# Side-chain swaps in an antibody against a Rieske domain

The starting design is an antibody Fv, a pair of heavy-chain and light-chain variable domains, modelled against a Rieske (2Fe-2S) iron-sulfur domain protein from Deinococci. It sits mainly on the target's loops.

Target sequence: MTENLIDVGAASDFPDNTMHPLELAGRSVLLVHQGGRFYALENRCTHKAYPLHTGELLEGAVKCEWHGAKFNLETGKPTLPAVKKVRLYDVRVQDGRVLVAIQEA

Starting design: VH: EVQLVQSGAEVKKPGSSVKVSCKASGGTLSNSEVSWVRQAPGQGLEWMGAILPFNGDTNYAQKFQGRVTITADESTSTAYMELSSLRSEDTAVYYCARQSFLLTYPDYWGQGTLVTVSS VL: NFMLTQPHSVSESPGKTVTISCTRSSGPILFGPVQWYQQRPGSAPTTVIYEYNKRPSGVPDRFSGSIDSSSNSASLTISGLKTEDEADYYCQSHDPGPGEEVFGGGTKLTVL

Structure prediction before any mutation:
């Protein structure tokens, strides 16, 4: 497995308590800034494959717009009707830049 | 193997209501979504709405809002679709479909129920 | 609200390849995963493609799906056509505005 660190922009470009859909190395990724931390997760609800960025950012979770499944930002664990975790990606902030680690399949 | 068995064909008068049942055999409706799709003679598929049986949450197509009611009874593994204030345009085959929460698409469809609305 | 537009009918000979298009009228095709259903005469629909290009278990690999963001469309391709593929085909996607599932108008495939 090869890991690619992708620079997605300056940390200041992503205000606190916001979500940002990105396309990284052929993957749909949702970057979340909340509480001074960055999270990156698959931008895909595991219930209906709907993009998560159109939903609601809650404290510690993203809620899918369609049926309200929530995905924990730290673990990817869902609530019903989703039953599969969403994939998470490591995020690092170095020298004011946000880096997302994408593993090649 | 799961089968969705729907209630039999019905002939209804305009202004009345119809309630179609969809029973899962060889499985349950727990941990699934049940949707209802109709098809008028010679026409395409039309989504009517869906229910999550575990919590009773429903979504209805705006065209049917106020006329359609979708319910589920987990204890009997049966979903229901009721359409009121029937008109001749409601003549169609009505299908139920199940989507397991493990999937992102329907894995089983009922055989369809013909509802004929005629004066 | 958006519509999904399909050709009304297509035809092709056994062994050949057909492509059926599904064009979304507004909003990006990529923001509503596209499913494809096959409906043979007198039968309920079955899923042949989900999430643009994935096949359910048991669907032959001669069925494939693709997307074209520049035309805002998805396509179903059936190669090595067999007479049993003669059916109506529907694309379907999700409209988050009203919270509805949207079907295309359907395409009748005739295998001559």
């Amino acid at each position: 497995m090869t890991e690619n660190l992708i620079d997605v922009g300056a940390a200041s470009d992503f205000p606190d308590n916001t979500m940002h859909p990105l396309e990284l190395a052929g993957r749909s990724v949702l970057l979340v800034h909340q509480g001074g931390r960055f999270y990156a997760l698959e931008n895909r609800c595991t219930h209906k494959a709907y993009p998560l960025h159109t939903g609601e950012l809650l404290e510690g979770a993203v809620k899918c717009e369609w049926h309200g499944a929530k995905f924990n930002l730290e673990t990817g664990k869902p609530t019903l009707p989703a039953v599969k975790k969403v994939r998470l990606y490591d995020v690092r902030v170095q020298d004011g830049r946000v880096l997302v680690a994408i593993q090649e399949a | 193997e799961v089968q969705l068995v729907q209630s039999g064909a019905e002939v209804k008068k305009p202004g009345s209501s119809v309630k179609v049942s969809c029973k899962a055999s060889g499985g349950t409706l727990s941990n699934s979504e049940v949707s209802w799709v109709r098809q008028a003679p010679g026409q395409g598929l039309e989504w009517m709405g869906a229910i999550l049986p575990f919590n009773g949450d429903t979504n209805y197509a705006q065209k049917f809002q106020g006329r359609v009611t979708i319910t589920a009874d987990e204890s009997t593994s049966t979903a229901y679709m009721e359409l009121s204030s029937l008109r001749s345009e409601d003549t169609a085959v009505y299908y139920c479909a199940r989507q397991s929460f493990l999937l992102t698409y329907p894995d089983y469809w009922g055989q369809g129920t013909l509802v004929t609305v005629s004066s | 609200n958006f519509m999904l537009t399909q050709p009304h009918s297509v035809s092709e000979s056994p062994g050949k390849t057909v492509t059926i298009s599904c064009t979304r009228s507004s909003g990006p095709i990529l923001f509503g995963p596209v499913q494809w259903y096959q409906q043979r005469p007198g039968s309920a629909p079955t899923t042949v493609i989900y999430e643009y290009n994935k096949r359910p278990s048991g669907v032959p690999d001669r069925f494939s799906g693709s997307i074209d963001s520049s035309s805002n469309s998805a396509s179903l391709t059936i190669s090595g056509l067999k007479t049993e593929d003669e059916a109506d085909y529907y694309c379907q996607s999700h409209d988050p505005g009203p919270g509805e599932e949207v079907f295309g108008g359907g395409t009748k495939l005739t295998v001559l």

Residues are numbered sequentially along each chain. Every structure and outcome here is a model prediction, which experiments might not bear out.

The target's Lys48 forms salt bridges with heavy-chain Glu33 and light-chain Glu101. Heavy-chain Leu52, Phe54, Phe101 and Leu102 cover a nonpolar patch made of target Leu80, Pro81 and Val83. The third light-chain binding loop, CDR-L3, meets target Tyr50 and Trp66, while light-chain Glu51 pairs with target Arg44.

Each variant is built from and compared with the template, the best design so far. Swaps carry forward only when a variant becomes the new template.

## Light-chain histidine 94 to phenylalanine

The predicted interaction with the target is essentially unaffected. In CDR-L3, His94 rests against target Tyr50 and Trp66. The less polar phenylalanine ring keeps both neighbours and adds target Lys48, but that brings no clear advantage here, and the template stays.

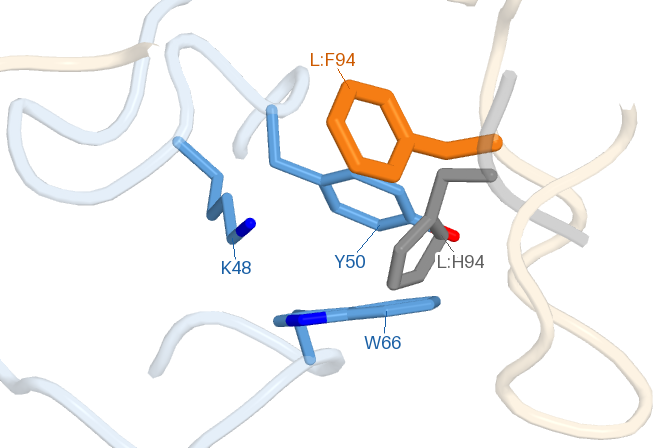
Light-chain histidine 94 (gray) to phenylalanine (orange), with target Lys48, Tyr50 and Trp66 in blue. Throughout, dashed lines are the polar contacts of just the one model drawn; a bond that most other predictions lack is treated as absent in the text.

## Light-chain glycine 99 to isoleucine

The computed verdict on this swap is inconsequential. Gly99, also in CDR-L3, only grazes target Trp66. Isoleucine supplies a branched side chain that lies against Trp66 and target Glu65, yet the added contact is not enough to displace the template.

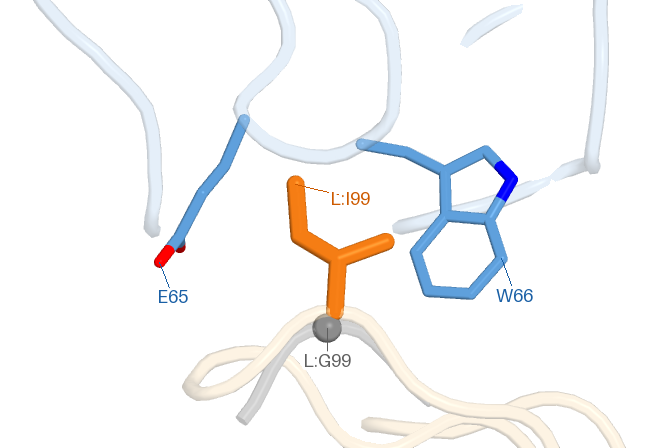
Light-chain glycine 99 to isoleucine, beside target Glu65 and Trp66.

## Light-chain proline 33 to aspartate and lysine 54 to tryptophan

This variant is predicted to be a far weaker binder than the template. Pro33 in CDR-L1 sits against target Ala49 and Tyr50, and Lys54 in CDR-L2 lies near the like-charged target Arg44. The variant cannot be placed reliably, so its contacts are unknown. Burying an aspartate or fitting a bulky tryptophan could outweigh any relief from charge repulsion.

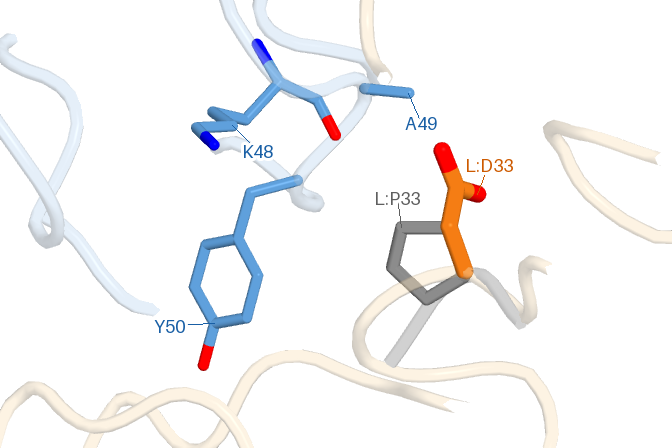
Light-chain proline 33 to aspartate, laid onto the template's pose near target Lys48, Ala49 and Tyr50.

## Light-chain proline 33 to threonine

The modelled interaction suffers. Proline offers target Ala49 and Tyr50 a compact nonpolar surface, whereas threonine brings a hydroxyl and a branch near the backbone. Either feature may suit the spot poorly, though there is no dependable structure to check.

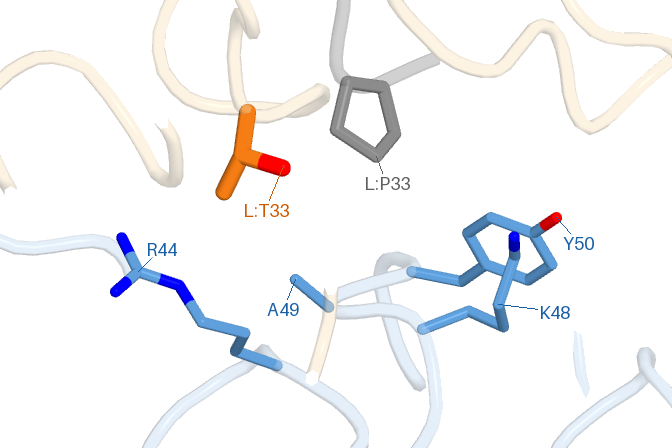
Light-chain proline 33 to threonine, with target Arg44, Lys48, Ala49 and Tyr50.

## Heavy-chain phenylalanine 54 to arginine

The prediction judges this swap detrimental. Phe54 in CDR-H2 leans on target Leu80, and where the arginine would lie is uncertain. A leucine side chain offers nothing to satisfy a charge, so losing a hydrophobic pairing is a plausible cause.

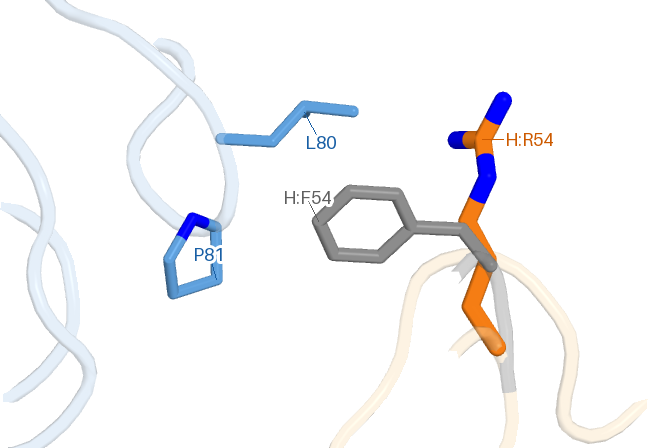
Heavy-chain phenylalanine 54 to arginine, near target Leu80 and Pro81.

## Light-chain glutamate 100 to tryptophan

Compared with the template, this variant is expected to be the weaker binder. Glu100 in CDR-L3 makes only glancing contact with target Trp66, and the variant has no trustworthy placement. The contacts leave this loss unexplained.

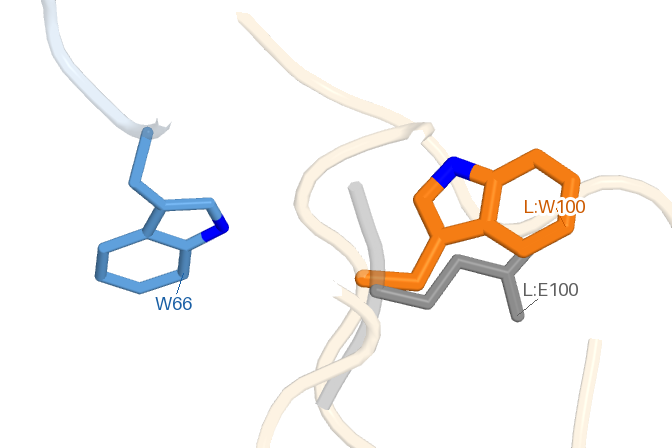
Light-chain glutamate 100 to tryptophan, beside target Trp66.

## Light-chain glycine 99 to valine and glutamate 101 to valine

The computed interaction suffers. Gly99 has little contact to lose, but Glu101, in the same loop, pairs with target Lys48 and lies against target Trp66. Valine cannot form that salt bridge, which may explain the result, although the swaps come together and the new arrangement is uncertain.

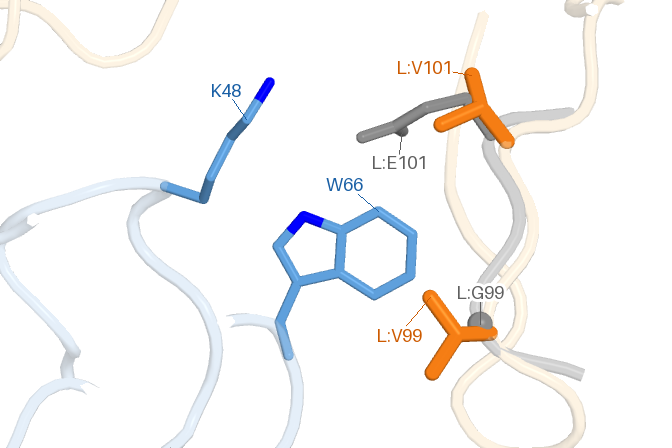
Light-chain glycine 99 to valine and glutamate 101 to valine, laid onto the template's pose by target Lys48 and Trp66.

## Heavy-chain leucine 102 to glutamate and light-chain proline 33 to alanine

The predicted verdict is beneficial, and this variant becomes the template. In CDR-H3, Glu102 keeps leucine's backbone hydrogen bond to target Lys84 but gives up its packing against target Val83. Light-chain Ala33 only skims target Arg44 and Ala49, where proline sat against Ala49 and Tyr50.

Elsewhere, heavy-chain Glu33 settles against target Lys48, heavy-chain Asn59 hydrogen-bonds to target His67, and light-chain Leu30 meets target Glu23, while light-chain His94 leaves target Trp66. An acid near Lys84 may help, or the smaller alanine may let the interface resettle. Neither swap can be credited alone.

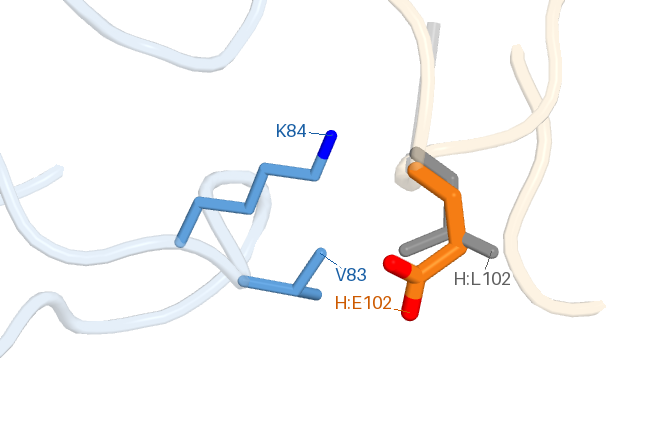
Heavy-chain leucine 102 to glutamate, with target Val83 and Lys84.

## Light-chain histidine 94 to phenylalanine on the updated template

The modelled interaction benefits, and Phe94 joins the template. Here His94 hydrogen-bonds to the backbone of target Lys48 and touches Lys48 and Tyr50. Phenylalanine trades that bond for broader packing across target Lys48, Ala49, Tyr50 and Trp66, and light-chain Ala33 closes onto Ala49. The same swap was neutral earlier, suggesting that its value depends on how the surrounding interface sits.

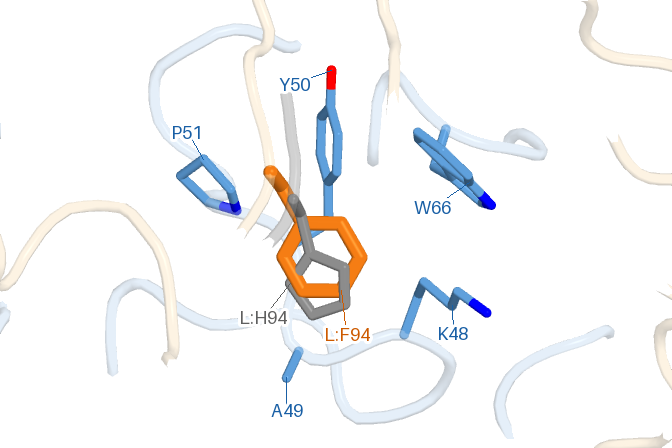
Light-chain histidine 94 to phenylalanine, among target Lys48, Ala49, Tyr50, Pro51 and Trp66.

## Heavy-chain glutamate 102 to tyrosine

This variant is predicted to bind more weakly than the template. Tyrosine retains the backbone bond to target Lys84 and adds contact with target Val83. Some other contacts form, but heavy-chain Glu33 and Trp47 lose theirs with target Trp66, and light-chain Leu30 loses a bond to target Ser28. Negative charge near Lys84 may be worth more than covering Val83.

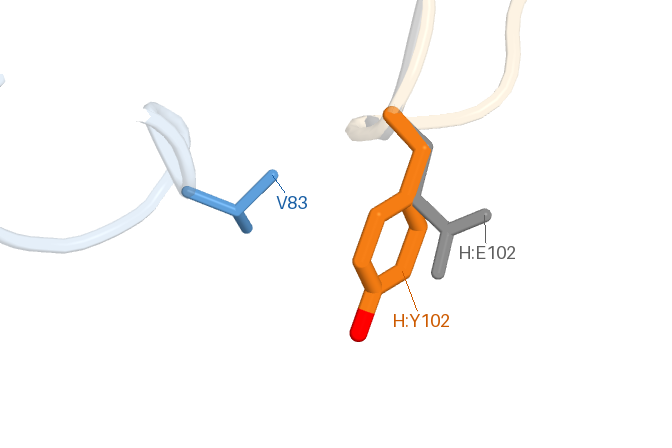
Heavy-chain glutamate 102 to tyrosine, beside target Val83.

## Light-chain phenylalanine 31 to methionine and glutamate 100 to arginine

The computed verdict on the pair is detrimental. Phe31 in CDR-L1 spans target Pro21, Leu22, Glu23, Ser28 and His53, of which methionine keeps only His53. Arg100 goes beyond glutamate's faint contact, pairing with target Glu65, hydrogen-bonding to Tyr50 and resting on Trp66. Light-chain Ala33 and Pro96 also lose packing. The lost surface may outweigh the new polar contacts, but the two swaps cannot be separated.

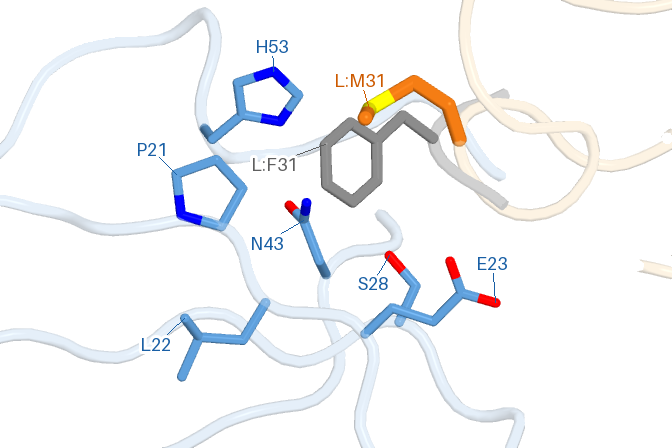
Light-chain phenylalanine 31 to methionine, with target Pro21, Leu22, Glu23, Ser28, Asn43 and His53.

## Light-chain glutamate 100 to isoleucine

The predicted interaction suffers greatly. Both side chains merely brush target Trp66, so direct contacts do not explain it. Farther away, light-chain Ala33 loses its packing with target Ala49, as does light-chain Tyr52 with target Arg44. Every variant replacing Glu100 fares worse, hinting that it supports loop shape or charge balance.

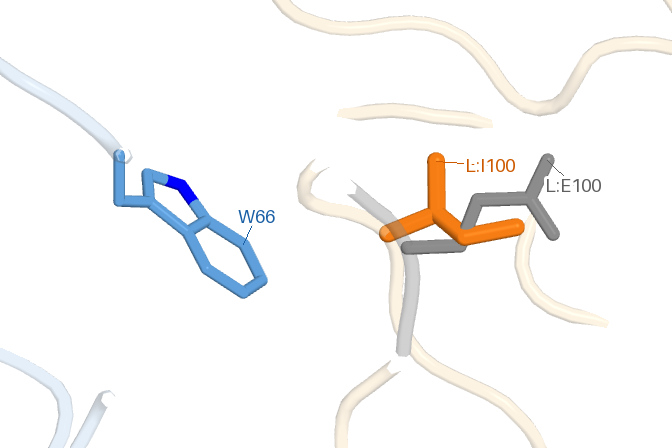
Light-chain glutamate 100 to isoleucine, near target Trp66.

## Light-chain glycine 99 to isoleucine on the updated template

The prediction judges the swap beneficial, and Ile99 enters the template. Glycine hardly reaches target Tyr50 and Trp66, while isoleucine presses against Glu65 and Trp66. Light-chain Asp95 gains a backbone hydrogen bond to Tyr50, although light-chain Pro96 slips off that ring and heavy-chain Asn59 loses its bond to target His67. Isoleucine had the same partners when it was neutral, so the intervening swaps probably make this packing count.

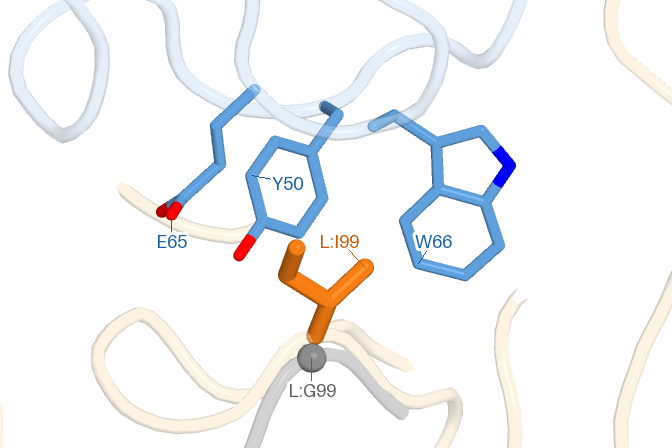
Light-chain glycine 99 to isoleucine, with target Tyr50, Glu65 and Trp66.

## Heavy-chain phenylalanine 101 to arginine

Set against the template, this variant is expected to be a much weaker binder. Phe101 in CDR-H3 covers target Leu80 and Pro81. Arginine touches both and adds Val83, but holding a charge against nonpolar groups probably costs it favourable contact with water. Hydrogen bonds from heavy-chain Asp57 to target His67 and light-chain Asp95 to target Tyr50 also disappear. Touching more residues need not mean a better fit.

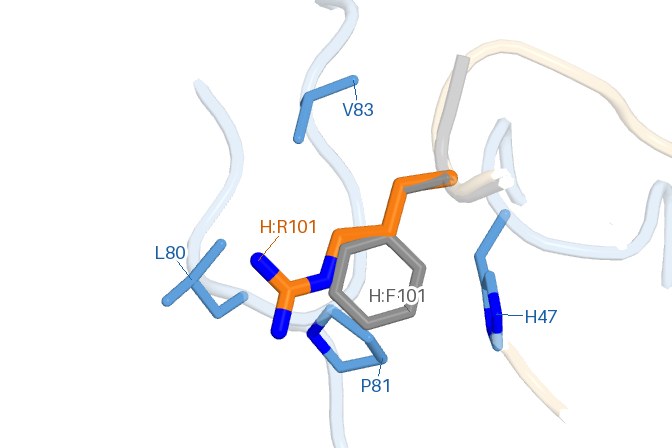
Heavy-chain phenylalanine 101 to arginine, among target His47, Leu80, Pro81 and Val83.

## Heavy-chain glutamate 102 to tryptophan and light-chain glutamate 101 to tyrosine

The modelled interaction suffers severely. Heavy-chain Trp102 keeps the backbone bond to target Lys84 and reaches Val83. Light-chain Tyr101 stays against target Trp66 but replaces the salt bridge to Lys48 with a hydrogen bond and packing. Heavy-chain Glu33 loses its bonds to target Trp66 and His67, while heavy-chain Asn59 rearranges its contacts there. Each swap removes an acid near a target lysine, so either or both could be responsible.

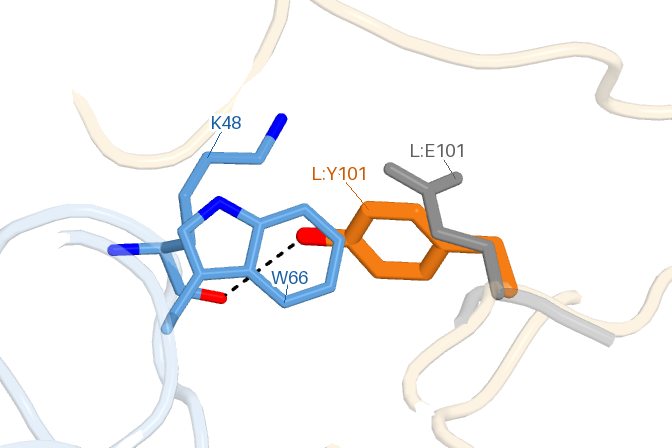
Light-chain glutamate 101 to tyrosine, beside target Lys48 and Trp66.

## Light-chain glutamate 101 to tryptophan

The computed verdict is strongly detrimental. Tryptophan touches target Lys48 and Trp66 but cannot supply glutamate's salt bridge. Neighbouring contacts shift too, with light-chain Phe94 leaving target Lys48 and Ala49 for Pro51. This single swap, read alongside the valine and tyrosine variants, suggests that the charge matters, with crowding a possible further cost.

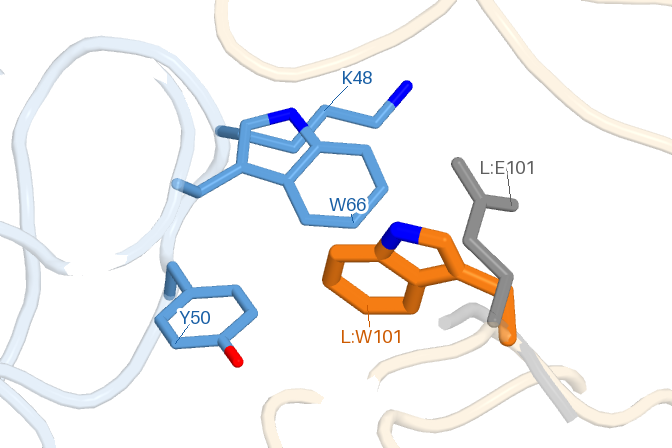
Light-chain glutamate 101 to tryptophan, with target Lys48, Tyr50 and Trp66.

## Light-chain tyrosine 52 to histidine

This variant is predicted to be neither stronger nor weaker, so the template keeps tyrosine. Either ring at this CDR-L2 position only grazes target Arg44, which probably leaves little to gain or lose.

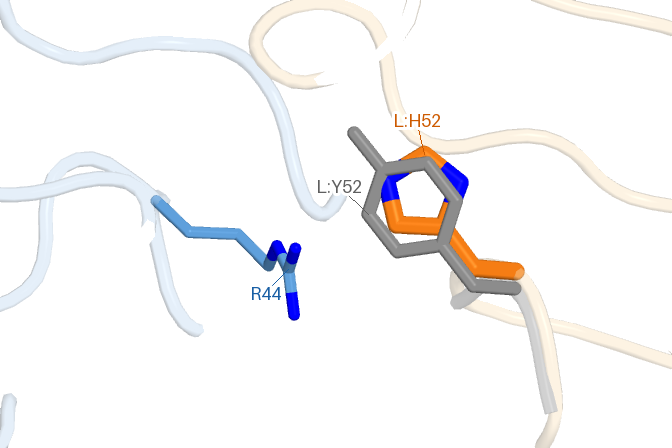
Light-chain tyrosine 52 to histidine, near target Arg44.

## Light-chain glycine 32 to phenylalanine

The predicted interaction benefits, and this variant becomes the template. Gly32 in CDR-L1 has no consistent target contact, whereas phenylalanine lies against target Pro51. Heavy-chain Thr104 gains contact with target Ala49, while light-chain Phe31, Phe94 and Asp95 lose contacts with target Ser28, Ala49 and Tyr50, respectively. Aromatic faces pair well with proline rings, which may more than repay those losses.

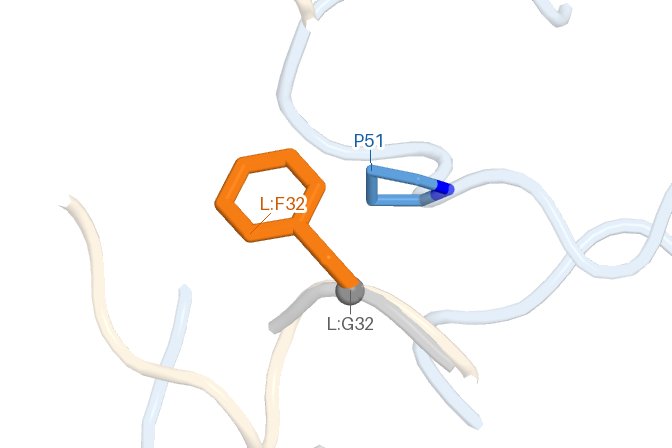
Light-chain glycine 32 to phenylalanine, beside target Pro51.

## The resulting design

The best design overall carries heavy-chain Glu102 and light-chain Phe32, Ala33, Phe94 and Ile99. It is predicted to bind far better than the start, and its interface is modelled with confidence.

Final sequence: VH: EVQLVQSGAEVKKPGSSVKVSCKASGGTLSNSEVSWVRQAPGQGLEWMGAILPFNGDTNYAQKFQGRVTITADESTSTAYMELSSLRSEDTAVYYCARQSFELTYPDYWGQGTLVTVSS VL: NFMLTQPHSVSESPGKTVTISCTRSSGPILFFAVQWYQQRPGSAPTTVIYEYNKRPSGVPDRFSGSIDSSSNSASLTISGLKTEDEADYYCQSFDPGPIEEVFGGGTKLTVL

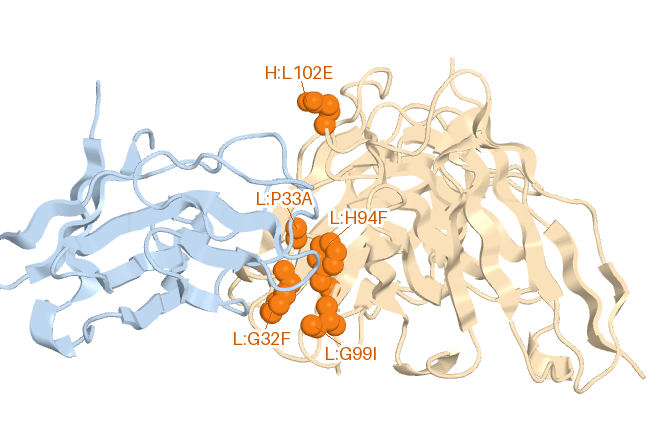
The whole final complex, with the target pale blue, the binder pale orange and side chains that differ from the start as orange spheres.

## What this target wants from a binder

The predictions favour acids around target Lys48, supplied by heavy-chain Glu33 and light-chain Glu101. They also favour glutamate at heavy-chain 102, near target Lys84, and at light-chain 100, for less clear reasons. Heavy-chain Asp57, Asn59 and Gln99 provide hydrogen bonds, and light-chain Glu51 pairs with target Arg44, though these four, like heavy-chain Glu33, are never varied.

Around those polar contacts, the predictions favour nonpolar packing: heavy-chain Phe54 and Phe101 on the patch around target Leu80, light-chain Phe31 and Phe32 by target His53 and Pro51, and light-chain Phe94 and Ile99 against target Tyr50 and Trp66. The last two help only once other swaps are present. Light-chain 33 appears to suit a compact nonpolar residue.

The predictions disfavour arginine on the nonpolar patch, polar residues at light-chain 33, and trading the tested glutamates for hydrophobic or aromatic side chains, even when the replacement touches more of the target.